The target was a PAS domain-containing protein, possibly a single domain of it: MALEWISAVNDTAYISLDKQGRVYVNSAARSLIGLPTNAPFQLTIGYDAAESCLVVAKPEKVKTDAQPFKFDKRAYSKAARRVLEGAGLEDRELPLRFFLIGDGEASKQPHLAYPKGTYAFSLS

The starting design was a 79-residue minibinder: GFFLSLFRDPRDFLAFLEARVRRVRERGGMTRRLLREFEEEAERLLARFRREASGAERAMVENVVRRARERLRELREAV

Backbone model:
Amino acid sequence: MALEWISAVNDTAYISLDKQGRVYVNSAARSLIGLPTNAPFQLTIGYDAAESCLVVAKPEKVKTDAQPFKFDKRAYSKAARRVLEGAGLEDRELPLRFFLIGDGEASKQPHLAYPKGTYAFSLS
Amino acid sequence: GFFLSLFRDPRDFLAFLEARVRRVRERGGMTRRLLREFEEEAERLLARFRREASGAERAMVENVVRRARERLRELREAV
């Protein structure tokens, strides 16, 4: 017989785009990816339109010609419209929230098969 | 849009394509428009792999390109 407790707190990893045009990486997502707390960081951001998900990685983990996004020490980047444009979501209204697919790296999701060091966040 | 340029290893991209074909056959989720965008990005990535291949990598990269194009044809048939 299995007993499962329900947590009062949902500490789900997410990336949000807010009404002020900012991209935010929450603390659960930063911890999972290995991004610093209270210090600026960079993140490579891509989008998979067929899966409706953002795909992100630390810049050193992937090779790309795209410039990484710069985030301040509060984990904000003033780049939400650029992300929407790159994703082909220019007609979407903010705010938007993208939740982690799975519980770890995207490479562990067989149906996604993204490179090691990437994390996928689904549009909700 | 798609962001296929994040693939460094041609063999990882091939595995990704194999997974995507299975996904689309099973669940759908790709329109003709998205397929065209995907194919365009995939061909740019394959061209990059060929440009960057060292002499030692050339045979492996050409094999990946050939197999990737086969997977793209299968993807087109699934859409």
């Amino acid at each position: 017989m299995a007993l499962e407790w329900i947590s009062a707190v949902n500490d789900t990893a997410y990336i949000s785009l807010d009404k002020q045009g900012r991209v935010y990486v929450n603390s659960a997502a930063r911890s999972l990816i290995g991004l610093p707390t209270n210090a600026p960081f960079q993140l490579t951001i891509g989008y998979d339109a067929a899966e409706s998900c953002l795909v992100v990685a630390k810049p050193e983990k992937v090779k790309t010609d795209a410039q990484p996004f710069k985030f301040d020490k509060r984990a904000y980047s003033k780049a939400a419209r650029r992300v929407l444009e790159g994703a082909g979501l220019e007609d979407r209204e903010l705010p938007l929230r993208f939740f982690l697919i799975g519980d770890g790296e995207a490479s562990k999701q067989p149906h996604l098969a993204y490179p090691k060091g990437t994390y996928a966040f689904s549009l909700s | 849009g798609f962001f296929l340029s994040l693939f460094r290893d041609p063999r990882d991209f091939l595995a990704f394509l194999e997974a995507r074909v299975r996904r689309v056959r099973e669940r759908g989720g790709m329109t003709r428009r998205l397929l065209r965008e995907f194919e365009e990005e995939a061909e740019r990535l394959l061209a990059r792999f060929r440009r960057e291949a060292s002499g030692a990598e050339r045979a492996m990269v050409e094999n990946v390109v050939r197999r990737a194009r086969e997977r793209l044809r299968e993807l087109r048939e699934a859409v």

The site on the target included a strand carrying Gly46 and Asp48, the following loop with Ala49 and Glu51, and loops spanning Val62 to Thr64 and His111 to Pro115. The binder laid Phe2, Phe3, Leu6 and Phe7 of its N-terminal loop across this surface, along with Phe16 of its first helix. Binder Arg20, Arg23 and Glu52 formed salt bridges with target Asp48, Glu51 and Lys63, respectively. All structures and binding outcomes here came from prediction, and none was measured.

The first variant, Ala19Val + Met30Arg, was predicted to be helpful. In the binder's first helix, Ala19 had only grazed target Pro110, His111 and Ala113, whereas the larger valine packed against His111 and Ala113. In the loop after that helix, Arg30 rested on target Ala50, which methionine had scarcely reached. Binder Phe2 also gained packing against target Ile45, Gly46 and Gly86, while binder Leu34 loosened from target Ala49. Either mutation could have supplied the benefit, and both entered the parent sequence, the design on which further changes were made.

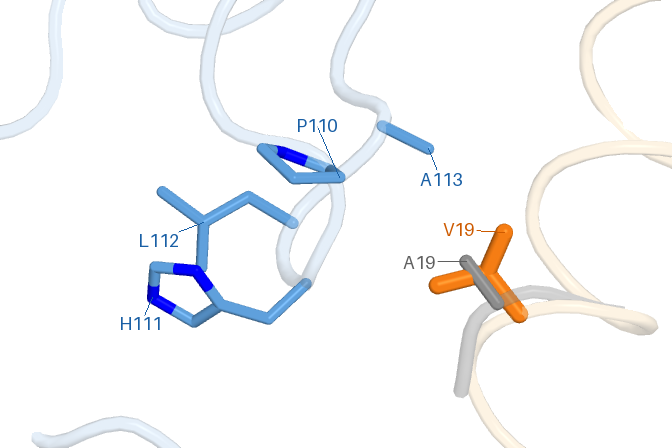
Ala19Val beside target Pro110, His111, Leu112 and Ala113, with the old side chain gray, the new one orange and target residues blue. Here and below, any dashes link polar atoms that lie close in one sampled model; the description keeps to bonds found in a majority of the models.

With Phe7Trp + Arg23Asn, the modelled interface deteriorated. Tryptophan in the binder's loop kept the contact with target Pro115 and added Tyr114. Asn23 hydrogen-bonded to the backbone of target His111, but this short, neutral residue gave up arginine's packing and its salt bridge with target Glu51. That loss may have outweighed the added aromatic contact, and neither mutation was kept.

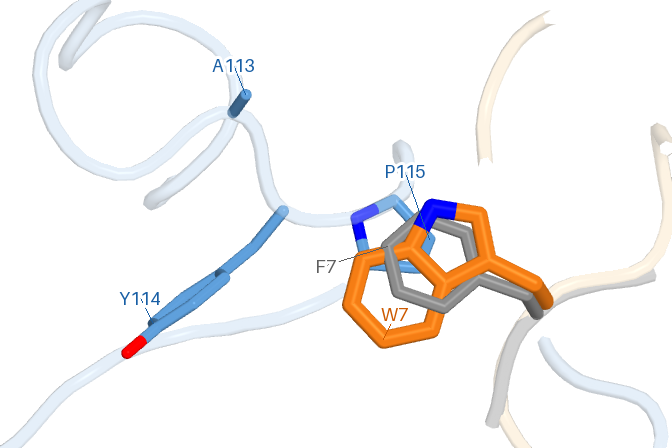
Phe7Trp with target Ala113, Tyr114 and Pro115.

Phe3Leu + Arg8Leu was strongly disfavored by the calculation. Binder Phe3 had lain against target Tyr47, Asp48, Val55 and Tyr114, and leucine retained all but Tyr47. Leu8 packed against target Val62 and Lys63 as arginine had. These modest changes did not explain so large a decline, although leucine may have filled the space less well than a flat ring.

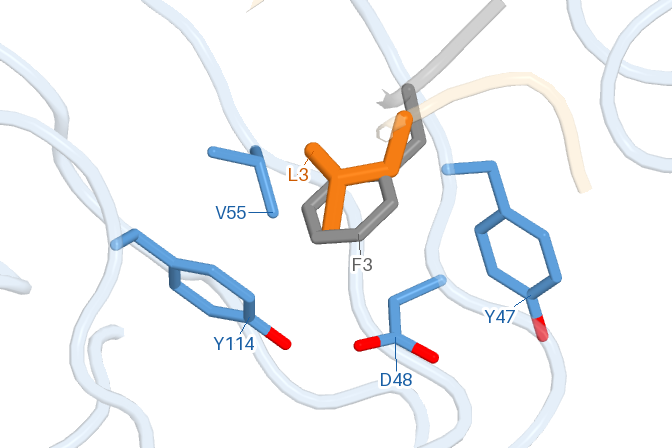
Phe3Leu among target Tyr47, Asp48, Val55 and Tyr114.

Phe2Tyr + Arg20Met was predicted to be very harmful. The binder could no longer be placed reliably, so its new contacts were unknown. In the parent sequence, Phe2 had covered target Ile45, Gly46 and Gly86, and Arg20 had paired with target Asp48. Methionine could not supply that charge, and tyrosine's hydroxyl may have been awkward to accommodate.

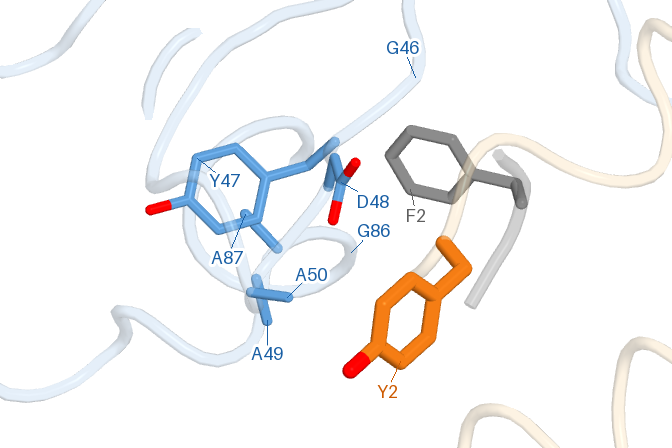
Phe2Tyr, overlaid on the parent's pose, near target Gly46 to Ala50, Gly86 and Ala87.

The calculation disfavored Arg48Ser + Glu52Trp, both in the binder's second helix. Arg48 had brushed target Lys63 and Thr64, while serine made no lasting contact. Trp52 packed against target Lys63 where glutamate had formed a salt bridge, suggesting that bulk was a poor substitute for a complementary charge.

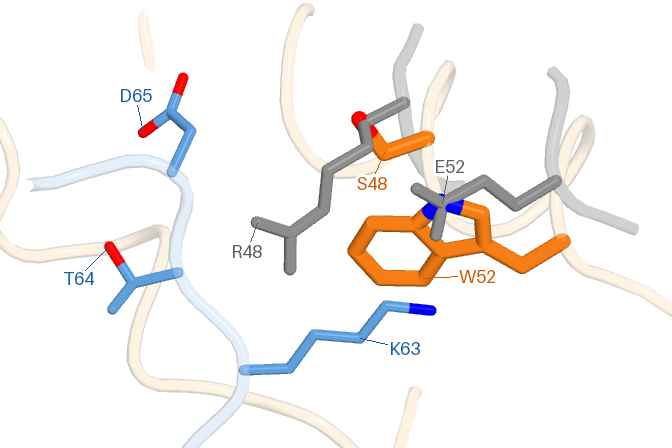
Arg48Ser + Glu52Trp beside target Lys63, Thr64 and Asp65.

Phe3Met + Arg48Lys made the modelled interface deteriorate sharply, leaving no dependable binding arrangement. Lysine preserved the charge at a position that had made only light contact. Methionine replaced the ring lying against target Val55 and Tyr114 with a flexible chain, making it the likelier cause, though it was not tested alone.

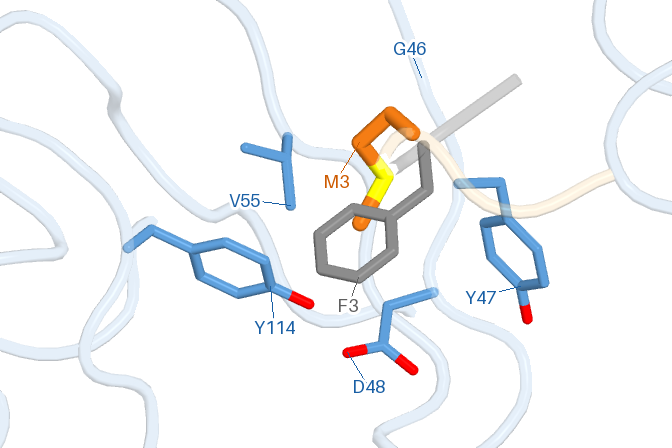
Phe3Met with target Gly46, Tyr47, Asp48, Val55 and Tyr114.

Val19Glu + Arg20Glu was heavily disfavored, and the binder's position became uncertain. Val19 had offered a nonpolar surface to target His111 and Ala113, and Arg20 a positive charge to target Asp48. Adjacent glutamates probably spoiled that packing and brought repulsion to an already acidic part of the target.

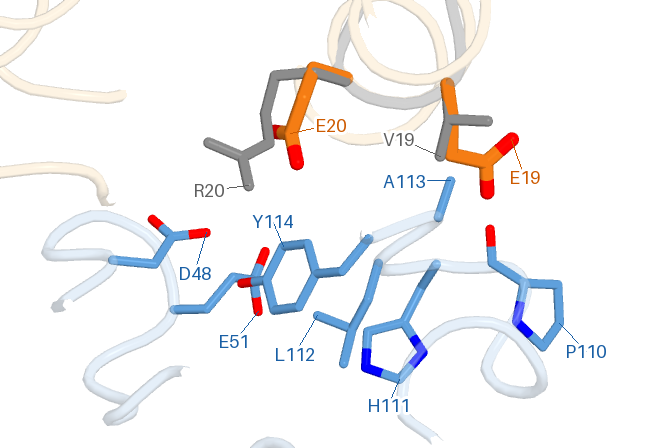
Val19Glu + Arg20Glu, overlaid on the parent's pose, near target Asp48, Glu51 and Pro110 to Tyr114.

Phe16Tyr + Leu34Ile was predicted to be severely harmful, with no trustworthy model of the complex. Binder Phe16 had packed against target Tyr114, while Leu34, in the second helix, had only skimmed target Ala49. Both mutations looked conservative, but burying a hydroxyl can be costly, and a β-branched residue can strain a helix. Either effect might have contributed.

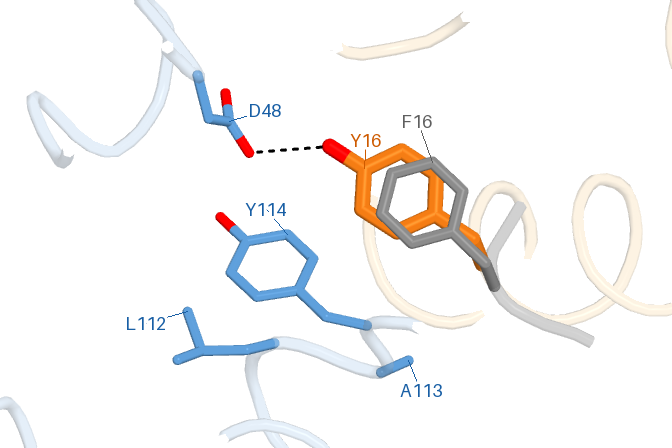
Phe16Tyr beside target Asp48, Leu112, Ala113 and Tyr114.

With Arg8Trp + Phe16Arg, the modelled interface deteriorated greatly, and no clear placement emerged. Binder Arg8 had lain along target Val62 and Lys63, where tryptophan may have been too bulky. At position 16, a charged side chain replaced the ring that had met target Tyr114, plausibly disrupting a nonpolar contact.

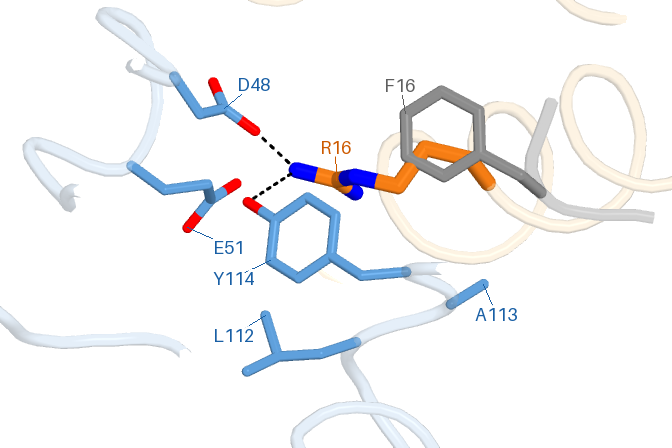
Phe16Arg with target Asp48, Glu51 and Leu112 to Tyr114.

Leu6Phe + Arg8Asp was favored by the calculation. In the binder's loop, Phe6 kept leucine's contacts with target Val55, Val62 and Thr64 and also reached Thr44. Asp8 lost target Val62 but stayed against Lys63, whose positive charge may have suited it. Binder Arg30 gained a hydrogen bond to the backbone of target Ala50, although that bond had also appeared in disfavored variants. Fuller packing by the ring was a plausible explanation, but the effects could not be separated. Both mutations joined the parent sequence.

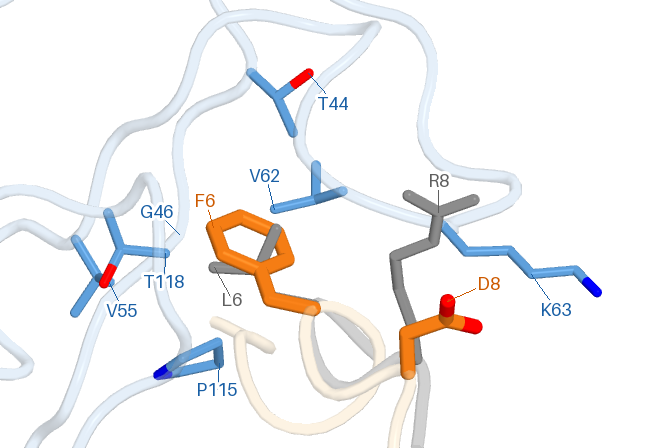
Leu6Phe + Arg8Asp among target residues including Thr44, Val55, Val62 and Lys63.

Arg20Tyr + Arg23Gln was predicted to be very harmful relative to this new parent sequence. The binder's arginines, about a helical turn apart, had paired with target Asp48 and Glu51. Neutral replacements could form neither salt bridge, which may explain why no convincing bound arrangement was found.

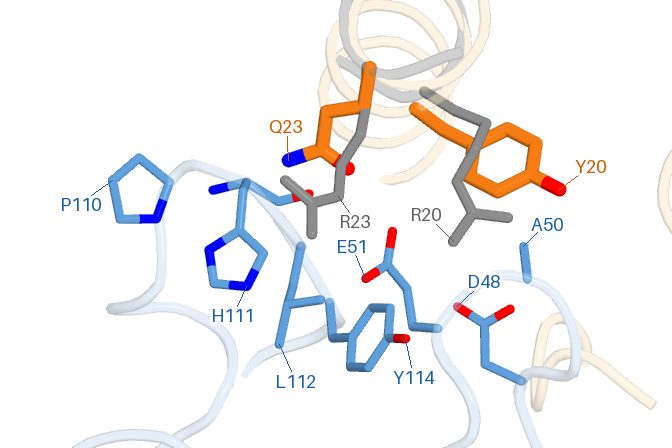
Arg20Tyr + Arg23Gln, overlaid on the parent's pose, near target Asp48, Ala50, Glu51 and His111.

The calculation strongly disfavored Phe16Asn + Arg23Gln and could not settle the binder's position. Small, polar asparagine lacked the ring that had met target Tyr114, and glutamine lacked the charge that had attracted target Glu51. The first helix probably lost nonpolar and electrostatic support together.

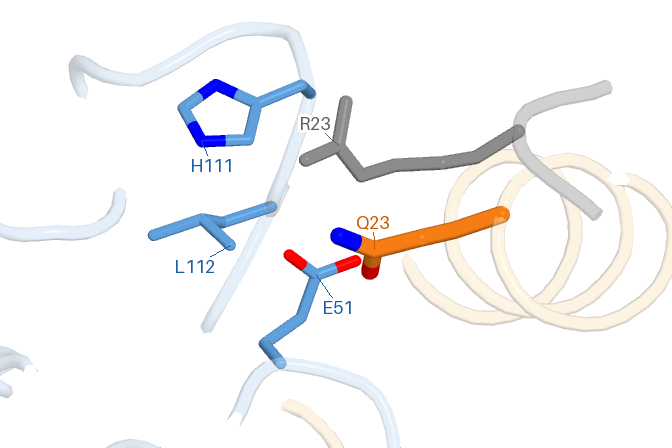
Arg23Gln, overlaid on the parent's pose, beside target Glu51, His111 and Leu112.

Under Arg20Tyr + Arg27His, the modelled interface deteriorated markedly. Tyr20 leaned on target Ala50 in place of the salt bridge with Asp48. Farther along the first helix, Arg27 had paired with target Glu51, whereas histidine made no persistent contact. Binder Arg23 gained a hydrogen bond to the backbone of target His111, apparently too little to offset the lost charge pairs.

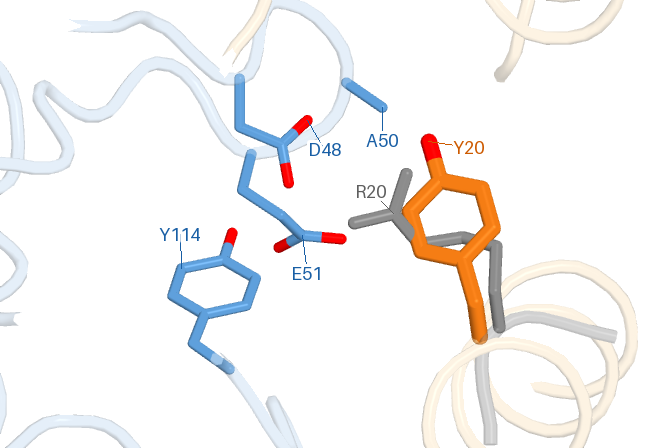
Arg20Tyr with target Asp48, Ala50, Glu51 and Tyr114.

Phe3Leu + Val19Ala was predicted to be highly harmful. Leu3 kept target Asp48, Val55 and Tyr114 but lost Gly46, and the restored Ala19 only grazed the target loop that valine had packed against. Binder Phe6 also shifted from target Val62 and Thr64 toward Gly46, Val56 and Thr118, and binder Arg48 lost a hydrogen bond to the backbone of target Lys63. Shrinking these side chains seemed to disturb the fit well beyond their own positions.

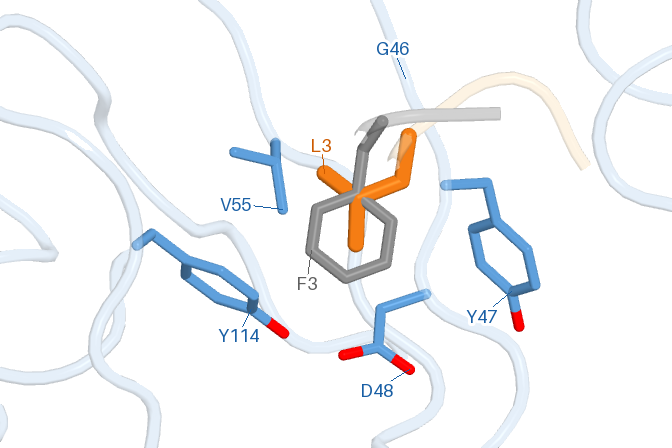
Phe3Leu beside target Gly46, Tyr47, Asp48, Val55 and Tyr114.

Phe7Ile + Arg20Asp was strongly disfavored and yielded no reliable complex. Isoleucine removed the ring that had rested on target Tyr114 and Pro115. Aspartate put a negative charge where the binder had faced target Asp48, probably turning attraction into repulsion.

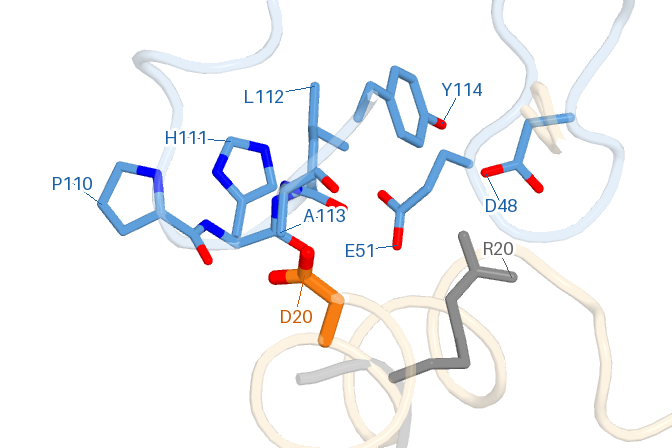
Arg20Asp, overlaid on the parent's pose, near target Asp48, Glu51 and Pro110 to Tyr114.

With Gly1Gln + Asp8Arg, the modelled interface improved. Gly1 had hardly met target Tyr47, but Gln1 formed a main-chain hydrogen bond with it, so any benefit there may have come through loop conformation. The restored Arg8 hydrogen-bonded to the backbone of target Glu60, Lys61 and Val62, a role suited to its long, donor-rich side chain, whereas aspartate had simply rested on Lys63. Binder Phe6 also gained packing against target Pro115, and binder Asp12 a salt bridge with target Lys116. Both mutations were kept, with their separate shares unknown.

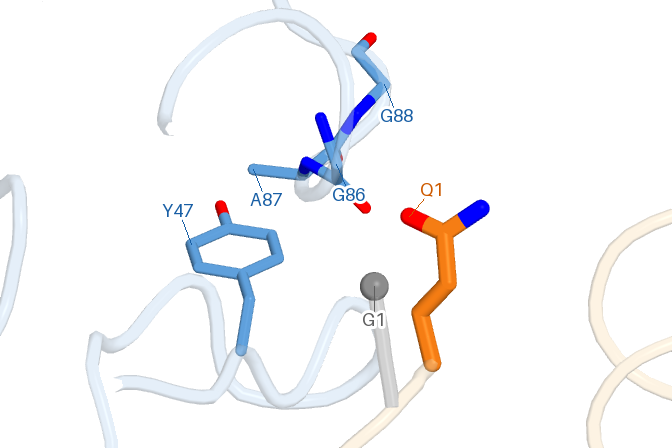
Gly1Gln beside target Tyr47, Gly86, Ala87 and Gly88.

This variant was the best overall, with a confidently predicted interface that was strongly favored over the start. It carried Gly1Gln + Leu6Phe + Ala19Val + Met30Arg, position 8 having returned to arginine.

The final sequence was: QFFLSFFRDPRDFLAFLEVRVRRVRERGGRTRRLLREFEEEAERLLARFRREASGAERAMVENVVRRARERLRELREAV

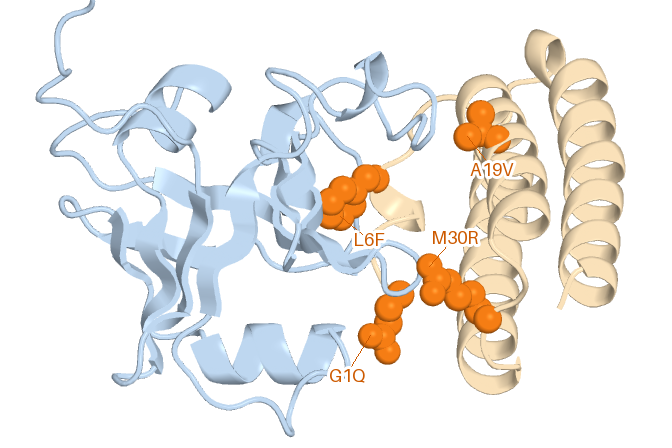
The whole final complex, with the target pale blue, the binder pale orange and side chains that differ from the start as orange spheres.

Because mutations always came in pairs, the preferences of single positions remained inferences. The predictions favored a binder with phenylalanines on the target's nonpolar surfaces: Phe3 against Val55 and Tyr114, Phe6 against Thr44, Val55 and Val62, Phe7 against Tyr114 and Pro115, and Phe16 against Ala113 and Tyr114. A compact valine at binder position 19 extended this packing to target His111, while binder Gln1 and Phe2 made main-chain hydrogen bonds with target Tyr47.

Around that core, the predictions favored complementary charges: binder Arg20 facing target Asp48, Arg23 and Arg27 facing Glu51, Glu52 facing Lys63, and Asp12 facing Lys116. Binder Arg8, Arg30 and Arg48 added hydrogen bonds to the target's backbone, although position 8 also held aspartate in a favored variant. By these calculations, the changes to avoid were neutralizing or reversing the first helix's interface arginines, replacing Phe3 or Phe16 even with close relatives, and trading a salt bridge for extra bulk.